Substitutions in a minibinder against a RimJ/RimL family protein N-acetyltransferase

Target N-acetyltransferase: MPASLPSFVVPQLETEHLLLRGHLPSDLAPFVAMWAEPAFYRFLSPQPLSQEEVWTKMLRHTGLWPLLGYGYWAIEEKSTGAFIGAVGFADWRRIIEPALNGIPEMGWVLAPQVQGRGYATEAARAALSWEAAHLAAPRLVCLIHPENLASRRMAEKNGYQEYARTIYKGQPGLLLERWP

Starting minibinder: MMTLDEAFEIFARHVRKRKAGRLPTSEEARESKRAFRLIKKALVSTPEEKAFLMAIFDRAMASEGSRESLERLLEKAKSEKARRLIEALLEEL

Predicted structure:
Amino acid sequence: MPASLPSFVVPQLETEHLLLRGHLPSDLAPFVAMWAEPAFYRFLSPQPLSQEEVWTKMLRHTGLWPLLGYGYWAIEEKSTGAFIGAVGFADWRRIIEPALNGIPEMGWVLAPQVQGRGYATEAARAALSWEAAHLAAPRLVCLIHPENLASRRMAEKNGYQEYARTIYKGQPGLLLERWP
Amino acid sequence: MMTLDEAFEIFARHVRKRKAGRLPTSEEARESKRAFRLIKKALVSTPEEKAFLMAIFDRAMASEGSRESLERLLEKAKSEKARRLIEALLEEL
Repeated sequence: MPASLPSFVVPQLETEHLLLRGHLPSDLAPFVAMWAEPAFYRFLSPQPLSQEEVWTKMLRHTGLWPLLGYGYWAIEEKSTGAFIGAVGFADWRRIIEPALNGIPEMGWVLAPQVQGRGYATEAARAALSWEAAHLAAPRLVCLIHPENLASRRMAEKNGYQEYARTIYKGQPGLLLERWP
Repeated sequence: MMTLDEAFEIFARHVRKRKAGRLPTSEEARESKRAFRLIKKALVSTPEEKAFLMAIFDRAMASEGSRESLERLLEKAKSEKARRLIEALLEEL
């Protein structure tokens, strides 16, 4: 093959209720609607995000894959075909103490209207199963606002344990780690 | 089965491949996870030993300065097992 651009494919994961896939441009409108909801963004941003800001997040989720070999998946509910959130692993190159030093950082966000259905746990388990089979990282981390009790509980359920408290961009944060 | 020295070598190769952007095959991932568990069991009995192993992993995966950082950790290592792990990493990096 001549000097063509490298190709990449976001691996597709299927669970009982969910499809984890690469972002599609059509995810933009529902993602913007999610970022307009205070229940969604309250621990993530001081205010709702604009369409441009949401588009930038989708590009970041996608761009991780060719750069790192891992990234974020869009989450689709199979029964409706609806985009309902994102989950994955990143290296955001955060300026943070203690430093993360390239350790994959897990994150997850779901639409408020699907909360309470077990989807966060279902999506996280699929992502962690993929990680174990394809990255086999010796350690994973996540960064969670201390008052985000739902995300802390979810992390703990999935084997994460607090190891540090920090300040990141003027906001308090908990750092949690997962070992194999 | 797997010896500790073999686990160190497997882990060091895993780190090198990951820093180069290469994903392991399913078999390589299973092998690496077995190696990680053996290393953790052999090297960690106290919180201080866990912190030191975490420092080794963090420095090995750093985007720059890994060799220099690992060499400094080698000087601080208090056990022969920790020294051997760091040496295996230095050989691969």

All structures and binding effects here are computed predictions, not experimental measurements.

Trial 1. Q: Are binder substitutions K50→N and A62→L bad news for predicted binding? A: Yes, very bad, so the starting design remains the incumbent. K50, in helix 3, forms a salt bridge with target E177 and lies against W179, while binder loop residue A62 only grazes target N101. The variant cannot be placed reliably, but losing the positive charge is a plausible cause.

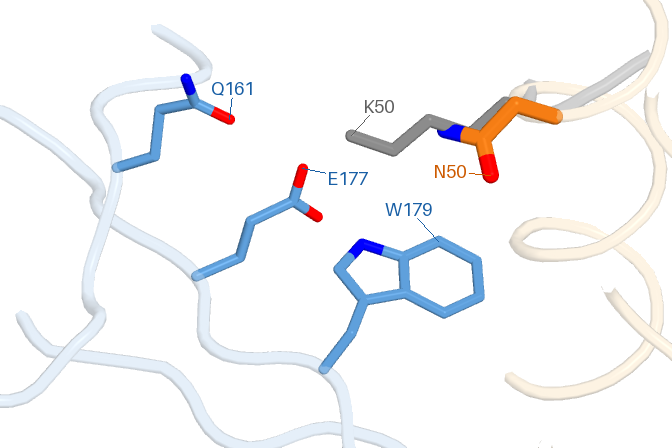
K50→N overlaid on the earlier pose, with the old side chain gray, the new one orange, and target Q161, E177 and W179 blue. Each close-up shows one of several predicted models, with close polar atoms joined by dashes; the text goes by what most predictions agree on, which may be fewer bonds.

Trial 2. Q: True or false: the H14→I, D58→H variant is predicted to bind less tightly than the incumbent. A: True, far less tightly. H14, in helix 1, rests on target A136, and D58, in helix 3, pairs with the positive charge of target R139. With no dependable model of the new complex, neither substitution can be singled out.

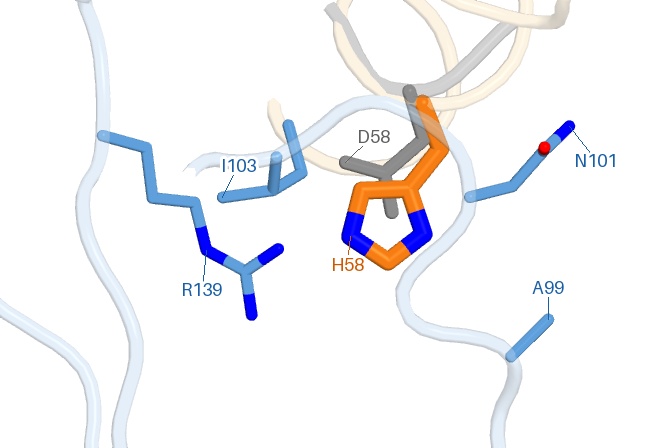
D58→H beside target A99, N101, I103 and R139.

Trial 3. Q: Assess whether A29→I with F36→E damages predicted binding. A: It does, severely. In helix 2, A29 hardly reaches the target, whereas F36 covers target A137, P138 and P180. The variant's placement is uncertain, but a carboxylate probably suits that nonpolar patch poorly.

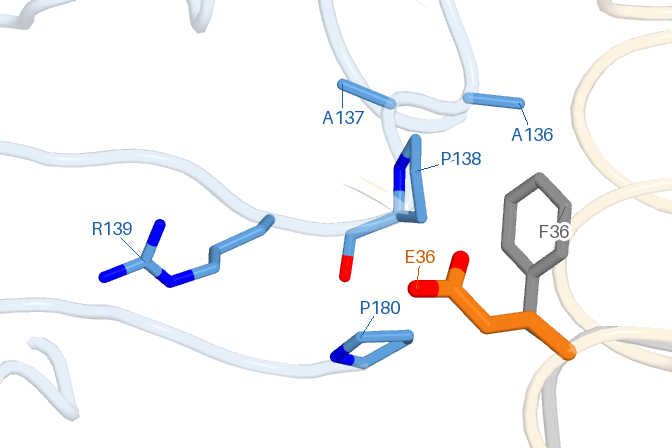
F36→E overlaid on the earlier pose, near target A137, P138 and P180.

Trial 4. Q: True or false: relative to the incumbent, K40→Y would favor binding. A: False; predicted binding is about the same. Both side chains lean from helix 2 onto target W179. The lysine's hydrogen bond to the target P180 backbone disappears, while binder R37 gains contact with that proline, perhaps compensating.

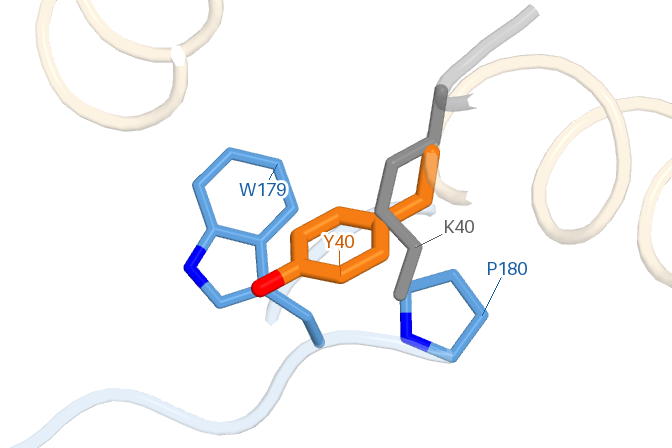
K40→Y beside target W179 and P180.

Trial 5. Q: If L23→G and K40→F were made, would you expect a stronger or weaker binder? A: Weaker, by prediction, with no trustworthy bound structure. Glycine removes the loop side chain that meets target G69, and phenylalanine cannot reproduce K40's hydrogen bond to target P180. Since position 40 tolerates tyrosine, suspicion leans toward L23→G.

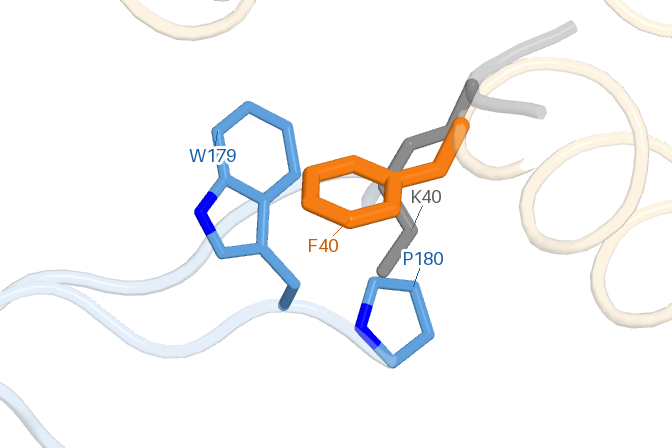
K40→F beside target W179 and P180.

Trial 6. Q: Are H14→Y and S63→P bad news for predicted binding? A: No, they are good news, and both enter the incumbent. Y14 keeps histidine's contact with target A136, reaches P138 and hydrogen-bonds to the L135 backbone. In the binder loop, P63 meets target N101, where serine had no lasting contact. Binder R18 also settles against target L135. The longer aromatic side chain and the stiffer loop may both help.

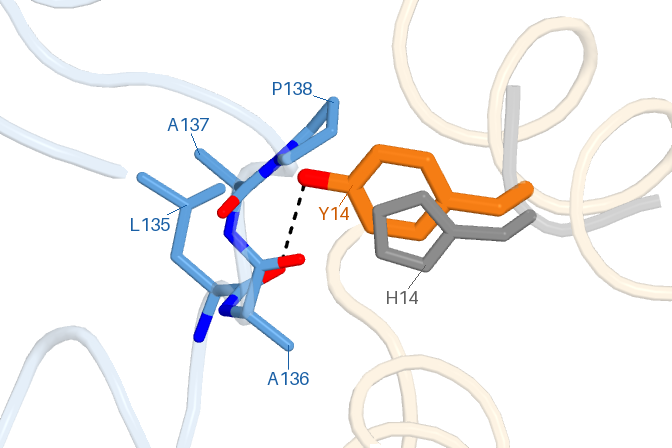
H14→Y beside target L135, A136, A137 and P138.

Trial 7. Q: True or false: the Y14→T variant is predicted to bind less tightly than the incumbent. A: True. Position 14 loses its hold on target L135, A136 and P138, and binder R18 loses a hydrogen bond to the target L68 backbone. Threonine also has a hydroxyl but seems too short to deliver it.

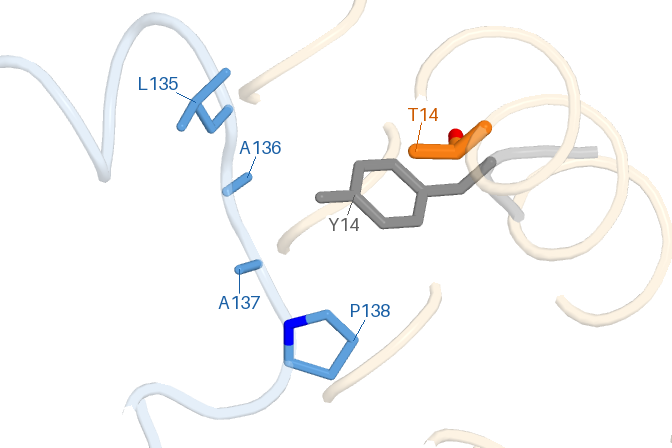
Y14→T beside target L135, A136, A137 and P138.

Trial 8. Q: Assess whether Y14→V with P24→Y damages binding. A: It does; predicted binding suffers. Valine lacks Y14's ring and hydroxyl, and the binder loop gives up a proline nestled against target H134 and L135. The new contacts are uncertain, and either loss could matter.

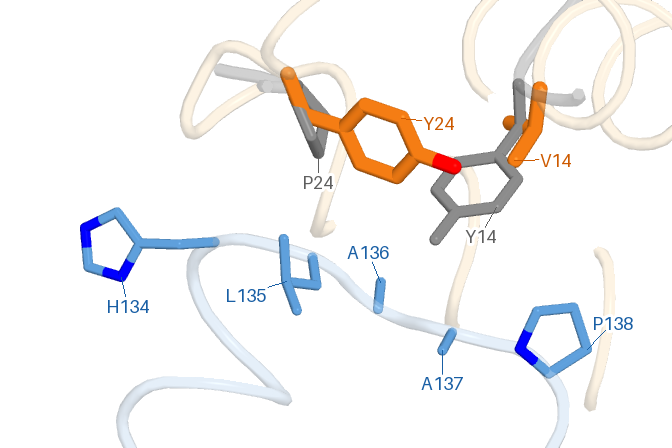
Y14→V and P24→Y along target residues H134 to P138.

Trial 9. Q: True or false: relative to the incumbent, A29→L would favor binding. A: False; modelled binding hardly changes, and alanine stays. Leucine lies along target A133 to A136, which alanine scarcely reaches. However, binder Y14 and K33 lose packing against target A136 and A132, respectively, which may cancel the gain.

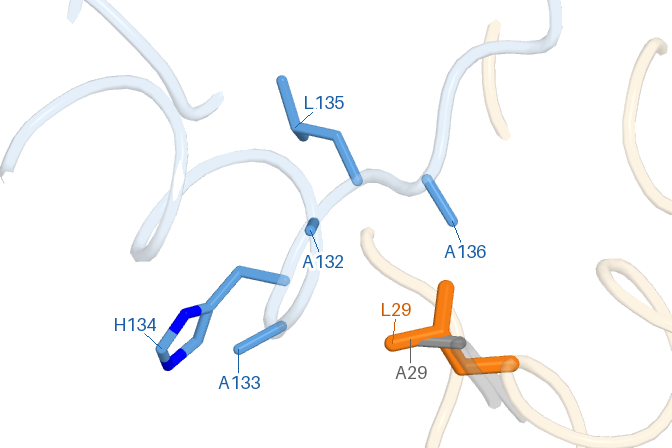
A29→L along target residues A132 to A136.

Trial 10. Q: If D58→S and P63→V were made, would you expect a stronger or weaker binder? A: Neither; the prediction is comparable, and the incumbent stands. Serine forfeits the salt bridge to target R139, and position 63 trades target N101 for R93. That bridge seems dispensable, unless valine makes up for it.

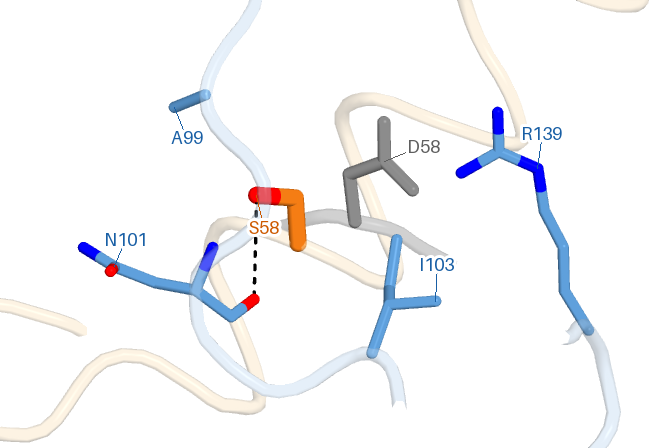
D58→S beside target A99, N101, I103 and R139.

Trial 11. Q: Is K50→Y bad news for predicted binding? A: Yes, very bad, and no reliable complex emerges. A ring could in principle lie against target W179, but it cannot replace lysine's salt bridge to target E177, suggesting that charge matters here.

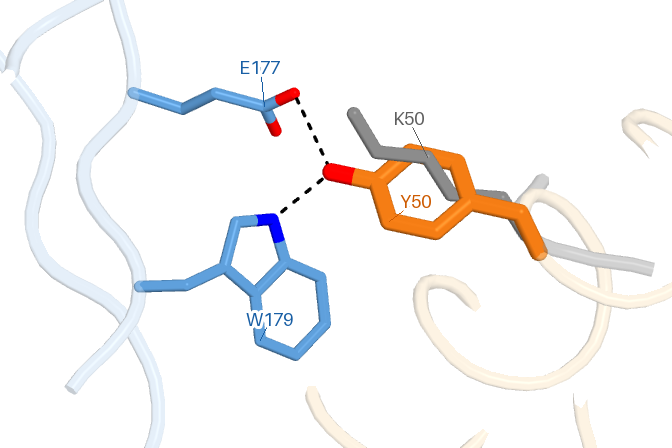
K50→Y beside target E177 and W179.

Trial 12. Q: True or false: the K33→W variant is predicted to bind less tightly than the incumbent. A: True, by a wide margin. K33 extends from helix 2 across target A132 and A136. A rigid, bulky indole may not fit where flexible lysine does, though the variant's structure is too uncertain to confirm this.

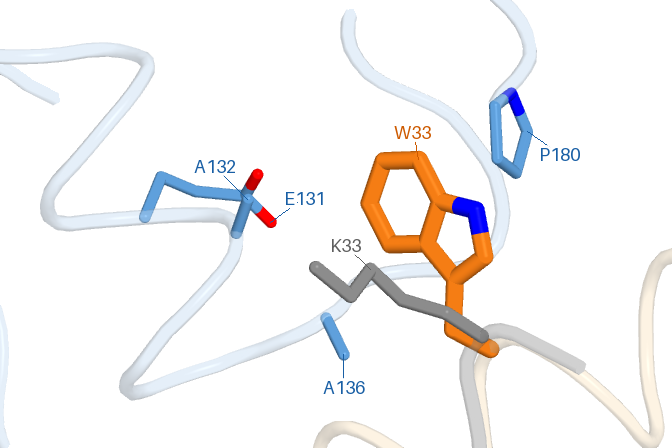
K33→W beside target E131, A132, A136 and P180.

Trial 13. Q: Assess whether S26→P with F57→V damages binding. A: It doesn't; predicted binding improves, and both are carried forward. Position 26, in helix 2, still only brushes target A133, and position 57, in helix 3, still rests on target P138. The contacts do not explain the gain.

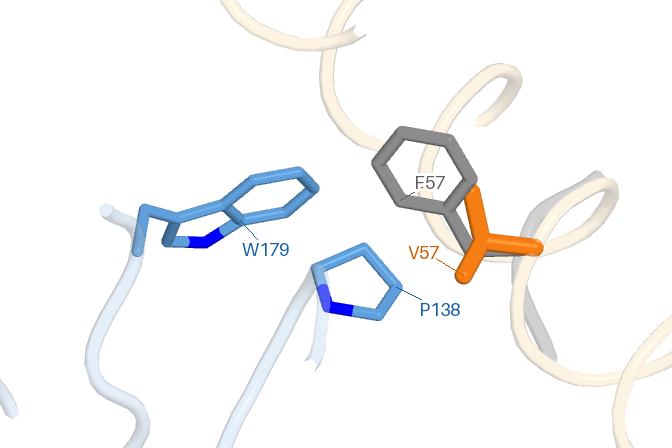
F57→V beside target P138 and W179.

Trial 14. Q: True or false: relative to the incumbent, K50→V would favor binding. A: False; it is predicted to disfavor binding heavily. Both the salt bridge to target E177 and the packing against W179 vanish. Short, neutral valine apparently offers neither the reach nor the charge required.

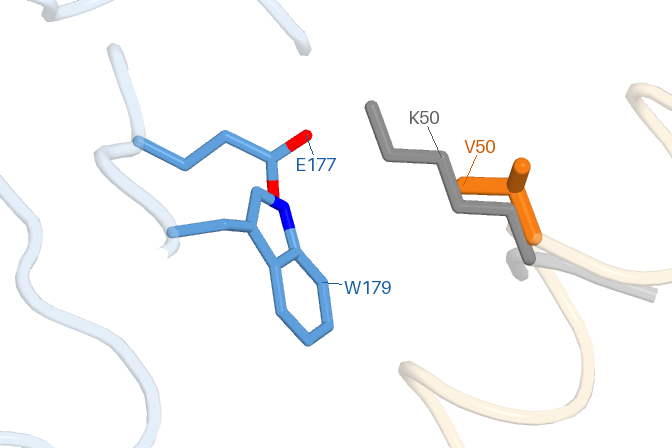
K50→V beside target E177 and W179.

Trial 15. Q: If Y14→L and P63→R were made, would you expect a stronger or weaker binder? A: Much weaker, as computed. Leucine loses tyrosine's hydrogen bonds to the target backbone and its packing against A136 and P138. Replacing a proline that touches target R93 and N101, R63 forms a salt bridge with target D91 but sits near R93's like charge. Lost contacts and repulsion may both contribute.

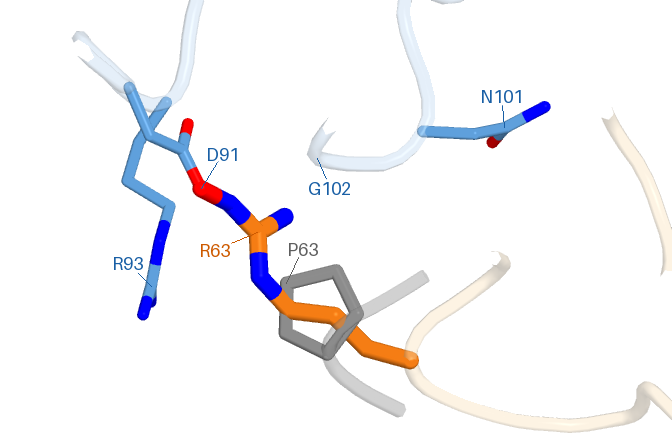
P63→R beside target D91, R93, N101 and G102.

Trial 16. Q: Are A29→M and M54→L bad news for predicted binding? A: Yes, very bad, leaving the bound arrangement unclear. M54, in helix 3, lies against target R139 and W179, where branched leucine may fit poorly. Position 29 accepted leucine earlier, but that does not rule out harm from methionine.

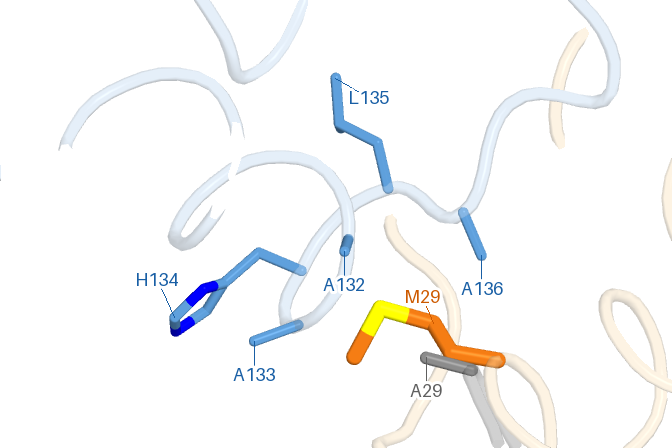
A29→M along target residues A132 to A136.

Trial 17. Q: True or false: the K33→R, K50→R variant binds less tightly than the incumbent. A: False; predicted binding is roughly equal, and the lysines stay. R33 lies against target A132 and A136, though without lysine's hydrogen bond to the A132 backbone. R50 preserves the contacts with target E177 and W179, consistent with a need for length and positive charge.

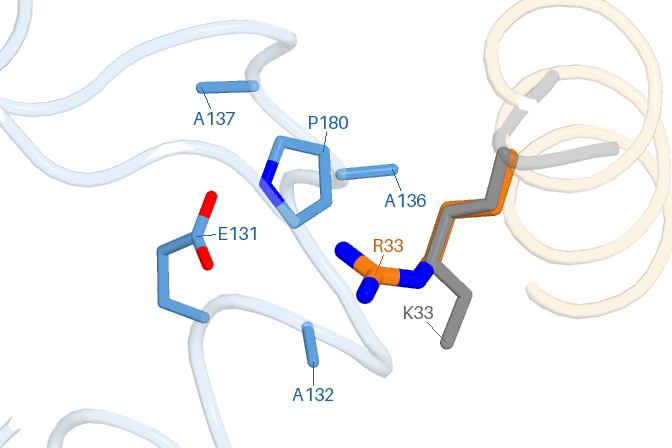
K33→R beside target E131, A132 and A136.

Trial 18. Q: Assess whether M54→R damages binding. A: It doesn't; predicted binding improves greatly, making this variant the incumbent. Arginine retains methionine's packing against target R139 and W179, reaches Y163 and adds a salt bridge to E177. These gains appear to outweigh the nearby positive charge of target R139 and the loss of binder K40's hydrogen bond to target P180.

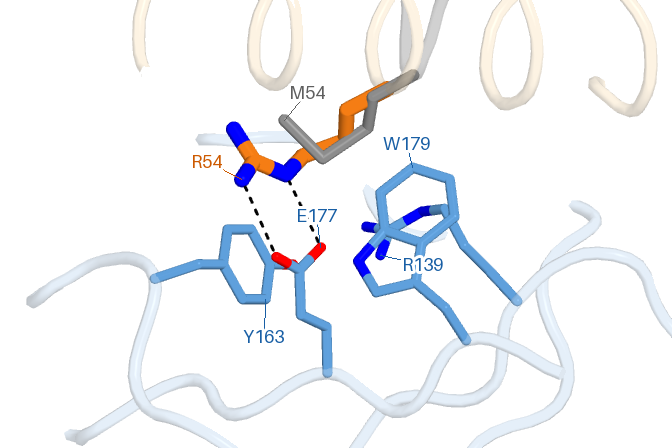
M54→R beside target R139, Y163, E177 and W179.

The best design overall carries H14→Y, S26→P, M54→R, F57→V and S63→P. Its interface is modelled with confidence, and it is predicted to bind far better than the start.

Final sequence: MMTLDEAFEIFARYVRKRKAGRLPTPEEARESKRAFRLIKKALVSTPEEKAFLRAIVDRAMAPEGSRESLERLLEKAKSEKARRLIEALLEEL

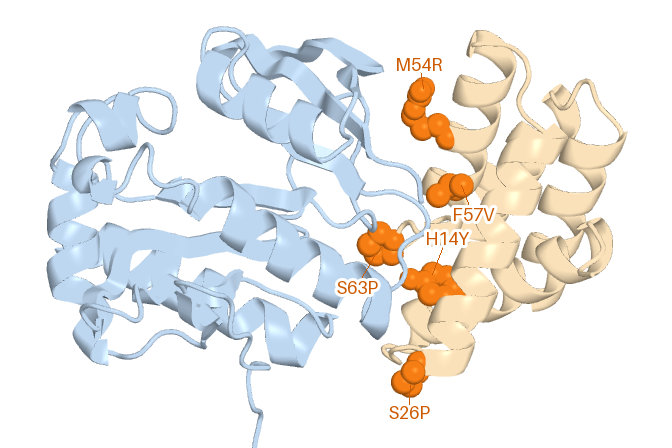
The final complex, with the target pale blue, the binder pale orange, and side chains that differ from the start as orange spheres.

The predictions favor long, positive side chains at binder positions 50 and 54, able to pair with target E177 while lying against W179: lysine or arginine at 50, and arginine at 54. At binder position 14 they favor tyrosine, which combines packing against target A136 and P138 with hydrogen bonds to the neighboring backbone. Position 33 suits flexible lysine or arginine. Binder L23, P24 and F36 supply nonpolar contacts that seem worth keeping, although the evidence for them, as for P26, V57 and P63, comes only from paired substitutions.

The predictions argue against neutral residues at binder position 50, smaller nonaromatic ones at 14, tryptophan at 33 and, less certainly, an acid at 36. Leucine at 29 and tyrosine at 40 are tolerated but bring no predicted gain.